# A Minibinder Against a RusA-like Endonuclease

The target was a RusA-like endonuclease from Alphaproteobacteria, a relative of enzymes that resolve Holliday junctions in DNA.

Target sequence: MTSIHITVPGTPQGKGRARFGNGRTYTPAKTVAYEGLIALAAEQAMGACEKLEGPVFLTITATFDIPKSRAKKVAKTMVNGIAWHTAKPDGDNILKAVGDGLNGIVWKDDSQVAFSKCMKMYGEKPGLDILVEVLP

Starting binder, 75 residues: NEFLAFILAFLAGPDEGLVAEFRRFLRQQSRRELRRFKRMLRRMKRYVRRNLGDEAELEDREDQLDFMAQLIDEV

Predicted structure:
């Protein structure tokens, strides 16, 4: 089974809304920086590996720091030992940022993603854990 | 990856503490690793230049990445 595991440090971010300026549509600077970081991490994980072909599964675990002001609330809402994150950014926006960041590096086009899942949780080490699996 | 974390932090706005931490980190790296880090900064600059529309934002981000590269050269 072929799989690629990519780790991206820092508080997870979702793709920001396009902005207008000087008669053009552009992606916000923060989003561009984060997608660039995802792309760099993907290149490191791929090494000499060829881009994945065919359908793939994309699994993202987005881990957020627990704000001190919310530690008690987060502890109270744990389910099966997991503290789930239910605030912004939305999971679909994280999927968009990761998909854009991996294009042309892990795969040719994110249309190859036949199944995707984004899990958001609190933890001690904020970041993205990205698993890409080639489907049989 | 510590270097990716430094890139993220520098793009958010470096301070004296961050710069000092980065210098300490760099002194622990091999020459091969430092060359790899510079290649990563060049790729990040290319990505930023290709995708940012706001000239002032672009200049700031490029300056931050250039500063990191300068710090690597000083090791």
């Amino acid at each position: 089974m072929t799989s690629i595991h990519i780790t991206v440090p820092g508080t997870p971010q979702g793709k920001g809304r396009a902005r207008f300026g000087n008669g053009r549509t552009y992606t916000p600077a923060k989003t561009v920086a984060y997608e660039g970081l995802i792309a760099l991490a993907a290149e490191q994980a791929m090494g000499a590996c060829e881009k994945l072909e065919g359908p793939v599964f994309l699994t993202i675990t987005a881990t957020f720091d627990i704000p001190k002001s919310r530690a008690k609330k987060v502890a109270k809402t744990m389910v099966n030992g997991i503290a789930w994150h239910t605030a912004k950014p939305d999971g679909d926006n994280i999927l968009k940022a990761v998909g854009d960041g991996l294009n042309g590096i892990v795969w040719k086009d994110d249309s190859q993603v036949a199944f995707s899942k984004c899990m958001k949780m609190y933890g001690e080490k904020p970041g993205l854990d990205i698993l890409v699996e080639v489907l049989p | 990856n510590e270097f990716l974390a430094f890139i993220l932090a520098f793009l958010a706005g470096p301070d004296e503490g961050l710069v000092a931490e980065f210098r300490r980190f760099l002194r622990q790296q091999s020459r091969r690793e430092l060359r790899r880090f510079k290649r990563m900064l060049r790729r990040m600059k290319r990505y930023v230049r290709r995708n940012l529309g706001d000239e002032a934002e672009l200049e700031d981000r490029e300056d931050q990445l250039d500063f990191m590269a300068q710090l690597i050269d000083e090791v």

The site lay along the target helix running from Ala29 to Gln44, together with the neighbouring strand and loop around Pro9. All structures and outcomes described here were predicted by computation, and none was tested experimentally. Each mutant was made from the running best, initially the starting binder, and replaced it only if predicted to bind better.

## 1. M44Q

Met44, in the binder's third helix, rested against target Ala33 and Gly36. With M44Q, predicted binding went down relative to the running best. The mutant could not be placed reliably on the target. A polar amide was probably a poor cover for this small, nonpolar patch.

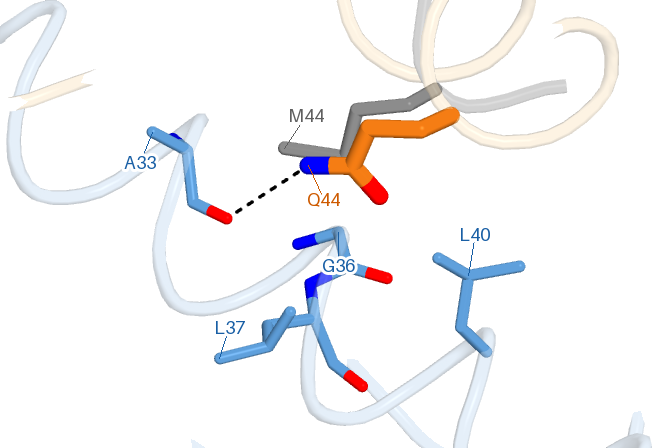
M44Q beside target Ala33, Gly36, Leu37 and Leu40, with the old side chain gray, the new one orange and target residues blue. The close-ups each come from a single predicted structure, whose polar contacts are dashed; only those that persist from model to model count as bonds in the text.

## 2. L4W and R43L

Leu4, in the binder's first helix, touched target Pro9, Leu37, Leu40 and Ala41, while Arg43, in its third, met target Leu40 and formed a salt bridge with Glu43. In the prediction, L4W with R43L seemed to hurt binding. No dependable pose emerged. Crowding by tryptophan, loss of the salt bridge, or both could have been responsible.

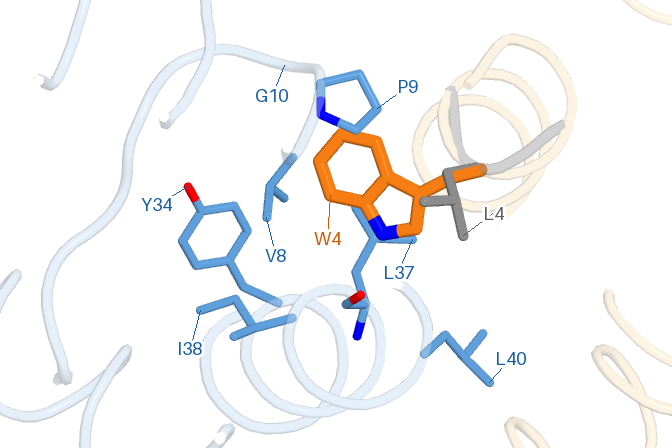
L4W laid onto the earlier design's pose, near target Pro9, Tyr34, Leu37 and Leu40.

## 3. N1D and L4D

Binder Asn1 only grazed target Pro9, whereas Leu4 sat in the hydrophobic patch beside it. With N1D and L4D, the binder was expected to bind less tightly. Its placement was uncertain. Burying a carboxylate at position 4 was the likelier cost, although the substitutions were not separated.

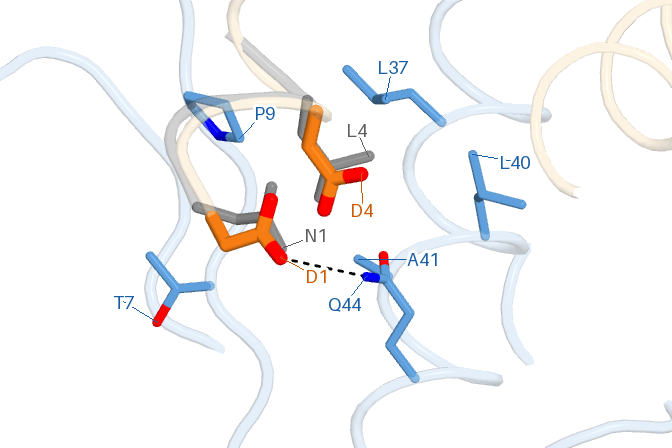
L4D and N1D near target Thr7, Pro9, Leu37, Leu40 and Ala41.

## 4. Y47Q and D54S

Tyr47, in the binder's third helix, lay across target Val32, Glu35 and Gly36; the binder's loop residue Asp54 had no lasting contact. As far as binding the target went, Y47Q with D54S was predicted to be detrimental. No reliable complex was obtained. Loss of the broad aromatic face was a plausible cause, but was not tested alone.

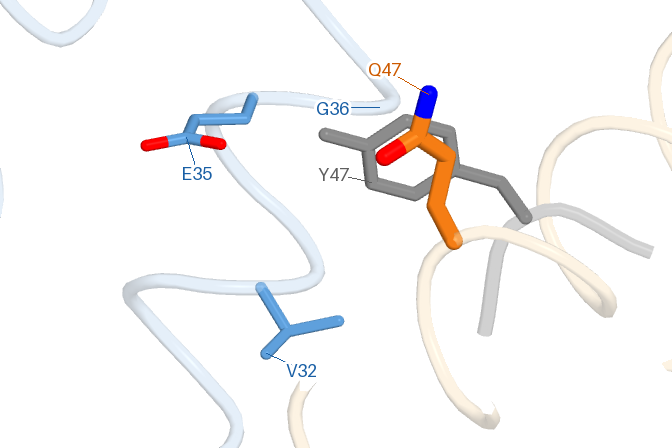
Y47Q beside target Val32, Glu35 and Gly36.

## 5. L8R

Leu8, in the binder's first helix, leaned on target Leu37. L8R left computed binding flat against the running best and was not adopted here. Arginine hydrogen-bonded to target Gln13 and the backbone of Pro9, Gly10 and Thr11, while lying against Gly10, Thr11, Tyr34 and Leu37. The cost of stripping water from these polar groups may have offset the new bonds.

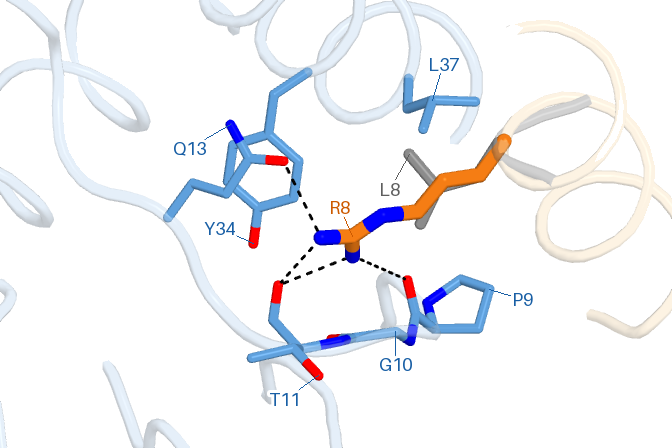
L8R with target Pro9, Gly10, Thr11, Gln13, Tyr34 and Leu37.

## 6. L4V

L4V shortened the binder side chain that reached target Pro9, Leu37, Leu40 and Ala41. As modelled, it seemed to hurt binding. The pose was unresolved, but since valine is also nonpolar, the result suggested that leucine's reach or its greater preference for helices mattered.

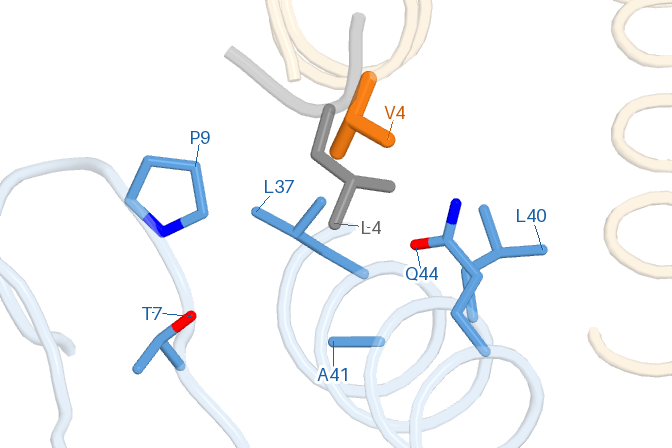
L4V facing target Pro9, Leu37, Leu40 and Ala41.

## 7. I7K

Ile7, in the binder's first helix, also touched target Leu37. With I7K, the binder was expected to bind less tightly. No convincing arrangement was found; presumably a charged side chain made a poor partner for the target's leucine.

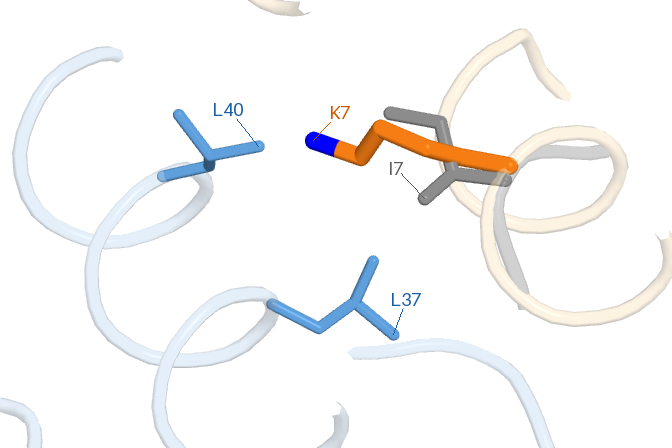
I7K laid onto the earlier design's pose, beside target Leu37 and Leu40.

## 8. A5L

Ala5, in the binder's first helix, sat against target Pro9. For binding the target, A5L was predicted to be about neutral, and the running best stood. The mutant's pose was uncertain, so contacts could not explain the result.

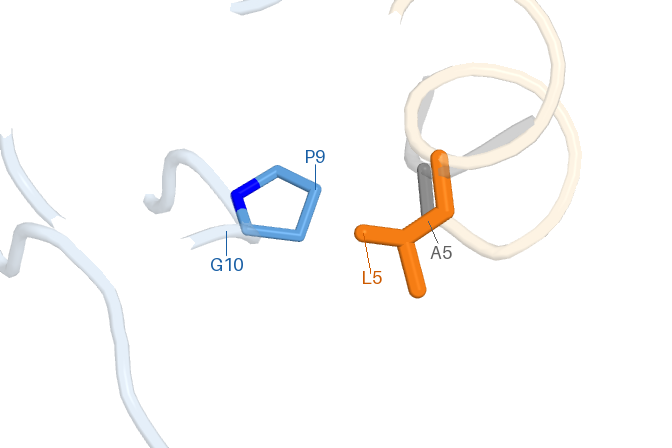
A5L next to target Pro9 and Gly10.

## 9. V48L

Val48, in the binder's third helix, scarcely reached target Val32. V48L sent predicted binding sharply up relative to the running best and was carried forward. Leucine settled against Val32, while binder Tyr47 and Asn51 lost their contacts with it. The longer side chain probably filled a hydrophobic gap, and may also have steadied the helix, which accommodates leucine more readily than β-branched valine.

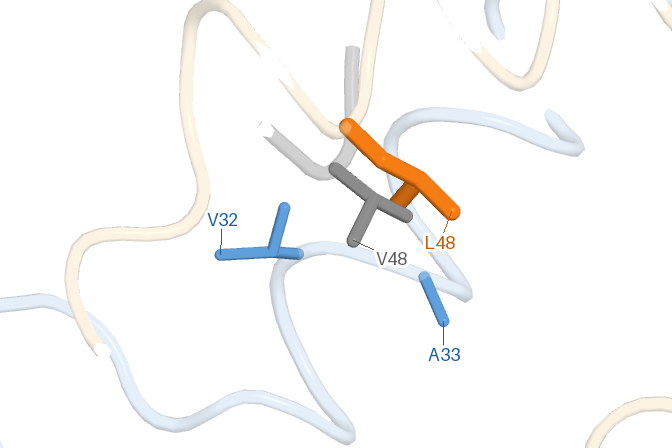
V48L beside target Val32 and Ala33.

## 10. L4F

L4F introduced an aromatic ring where binder Leu4 met target Pro9, Leu37, Leu40 and Ala41. It seemed to hurt predicted binding badly. Phenylalanine kept those partners and added target Gln44, and binder Tyr47 regained target Val32. However, binder Ala5 and Ile7 lost target Pro9 and Leu37, respectively. The ring may have propped the first helix away from the surface.

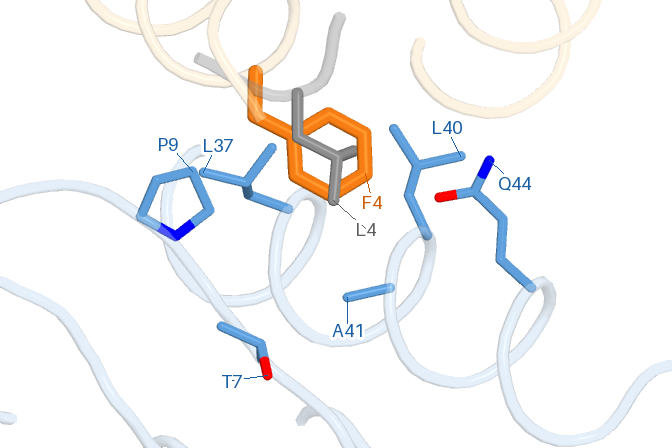
L4F among target Pro9, Leu37, Leu40, Ala41 and Gln44.

## 11. R61Y

Arg61, in the binder's fourth helix, made no consistent target contact. With R61Y, the binder was expected to bind more tightly, and this mutant became the running best. Tyrosine covered target Ala29 and Ala33. Elsewhere, binder Tyr47 recovered target Val32, and binder Met40 lost target Leu40. The small alanines likely offered a flat, nonpolar bed for the ring.

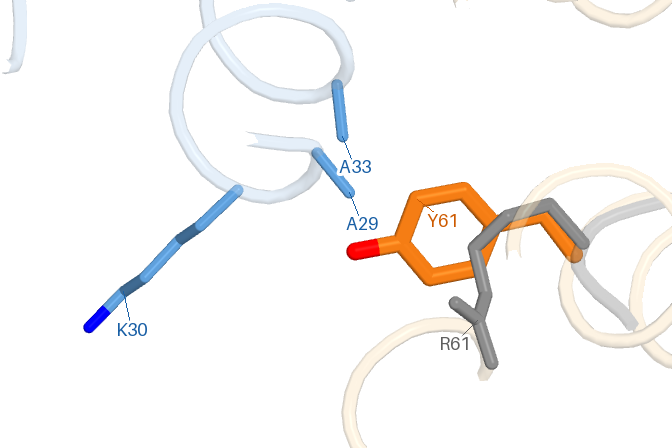
R61Y beside target Ala29, Lys30 and Ala33.

## 12. L8I and M44S

Binder Leu8 touched target Leu37, and binder Met44 now spanned target Ala33, Gly36 and Leu40. As far as predicted binding went, L8I with M44S was strongly detrimental. The complex could not be modelled with confidence. Serine was probably too short and polar to replace methionine, though isoleucine's branching may have contributed.

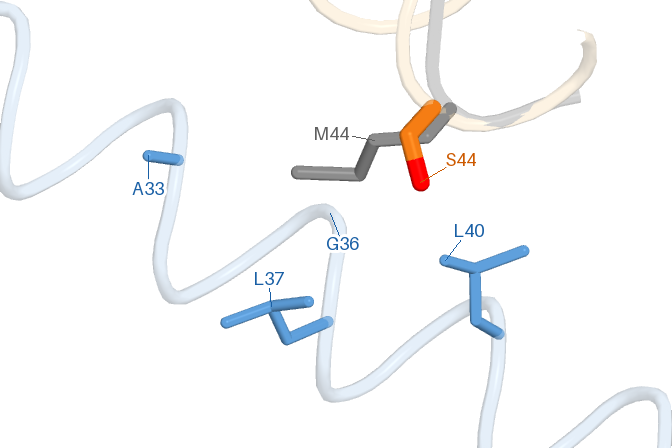
M44S opposite target Ala33, Gly36, Leu37 and Leu40.

## 13. L4T and E57T

Binder Leu4 occupied its hydrophobic patch, and Glu57, in the binder's fourth helix, touched target Ala29. With L4T and E57T, computed binding fell far below the running best. Thr57 retained its contact, but Thr4 merely brushed target Pro9, Leu37 and Gln44. This pointed to lost packing at position 4, without excluding a cost at 57.

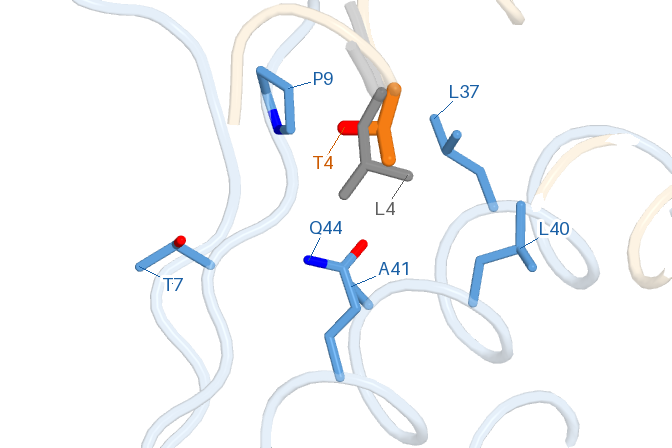
L4T near target Pro9, Leu37, Leu40, Ala41 and Gln44.

## 14. A5L and L8R

Binder Ala5 and Leu8 still met target Pro9 and Leu37, respectively. Together, A5L and L8R seemed to help predicted binding, and both were kept. Leu5 rested on Pro9, while Arg8 hydrogen-bonded to target Gln13 and the Thr11 backbone and lay along Tyr34 and Leu37. Binder Leu4 lost its contact with Leu37.

Each substitution had been about neutral alone in the starting binder. The gain could therefore have reflected cooperation between them, or a better seating provided by binder Leu48 and Tyr61.

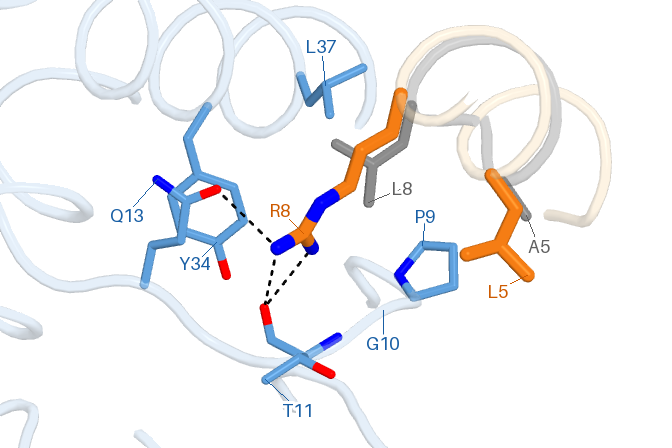
L8R and A5L with target Pro9, Thr11, Gln13, Tyr34 and Leu37.

## 15. R8H and D54R

Binder Arg8 linked the target's loop and helix, while binder Asp54 only skimmed target Tyr26. With R8H and D54R, the binder was expected to bind less tightly. Histidine kept target Gln13 and Leu37 but lost Thr11 and Tyr34, and Arg54 found no stable partner. Histidine's shorter reach was a likely cause, although the charge reversal at 54 could also have mattered.

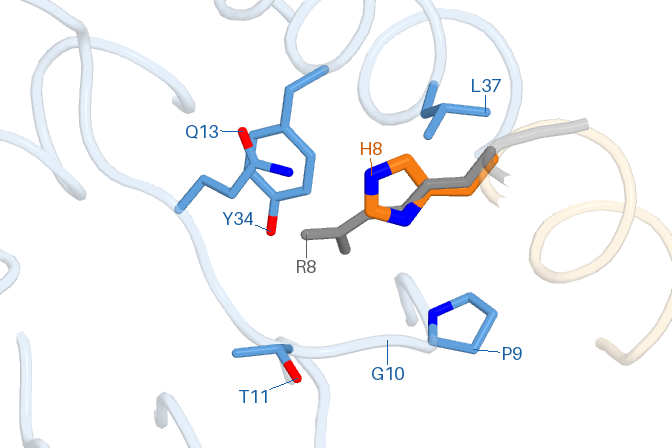
R8H near target Thr11, Gln13, Tyr34 and Leu37.

## 16. L52A

Leu52, in a binder loop, lay against target Ala29 and Val32. For binding the target, L52A was predicted to be detrimental. Alanine kept both partners, and binder Arg8, Leu48 and Asn51 gained contacts with target Gly10, Ala33 and Val32, respectively. These contacts did not explain the decline; alanine may simply have buried less nonpolar surface.

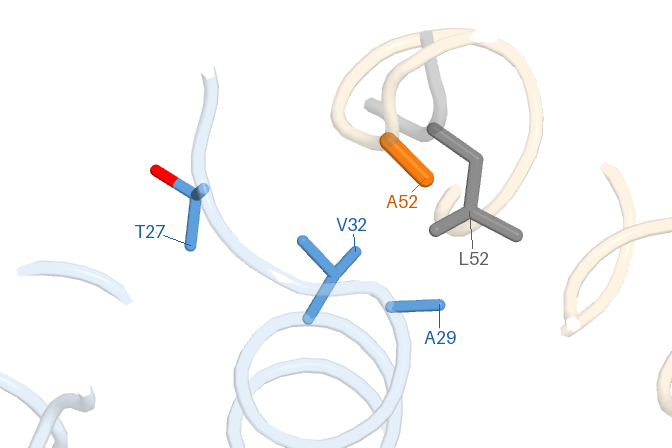
L52A beside target Thr27, Ala29 and Val32.

## The final design and what the target favored

The best design was mutant 14, carrying A5L, L8R, V48L and R61Y. It was predicted to bind far better than the starting binder, with a confidently modelled interface.

Final sequence: NEFLLFIRAFLAGPDEGLVAEFRRFLRQQSRRELRRFKRMLRRMKRYLRRNLGDEAELEDYEDQLDFMAQLIDEV

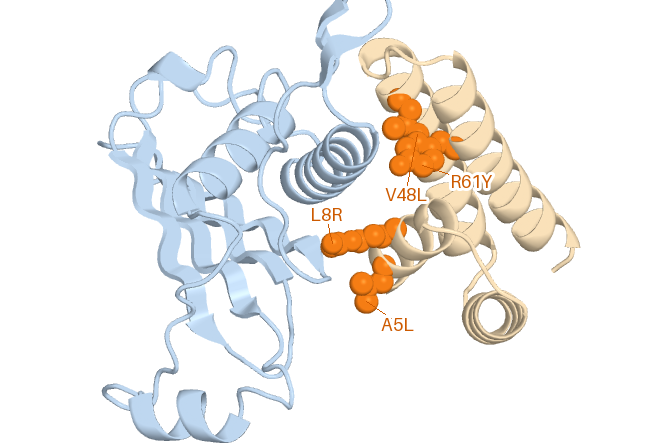
The final complex, with the target pale blue, the binder pale orange and side chains that differ from the start as orange spheres.

The predictions favored a fitted, largely nonpolar cover for the target helix. Around target Ala29, Val32 and Ala33, this meant leucines at binder positions 48 and 52 and tyrosine at 61. Binder Met44 and Tyr47 covered the region around target Gly36, and binder Leu4, Leu5 and Ile7 engaged the patch formed by target Pro9, Leu37 and Leu40. Long polar side chains suited the edges, where binder Arg8 reached the target's loop, binder Arg43 paired with target Glu43, and binder Arg36 hydrogen-bonded to target Gln44.

The predictions argued against polar replacements at binder positions 7 and 44, against trimming Leu52 and, less certainly, against replacing Tyr47 or Arg8. Position 4 favored leucine: smaller valine and larger phenylalanine each weakened predicted binding alone, as did the paired substitutions that put tryptophan, aspartate or threonine there.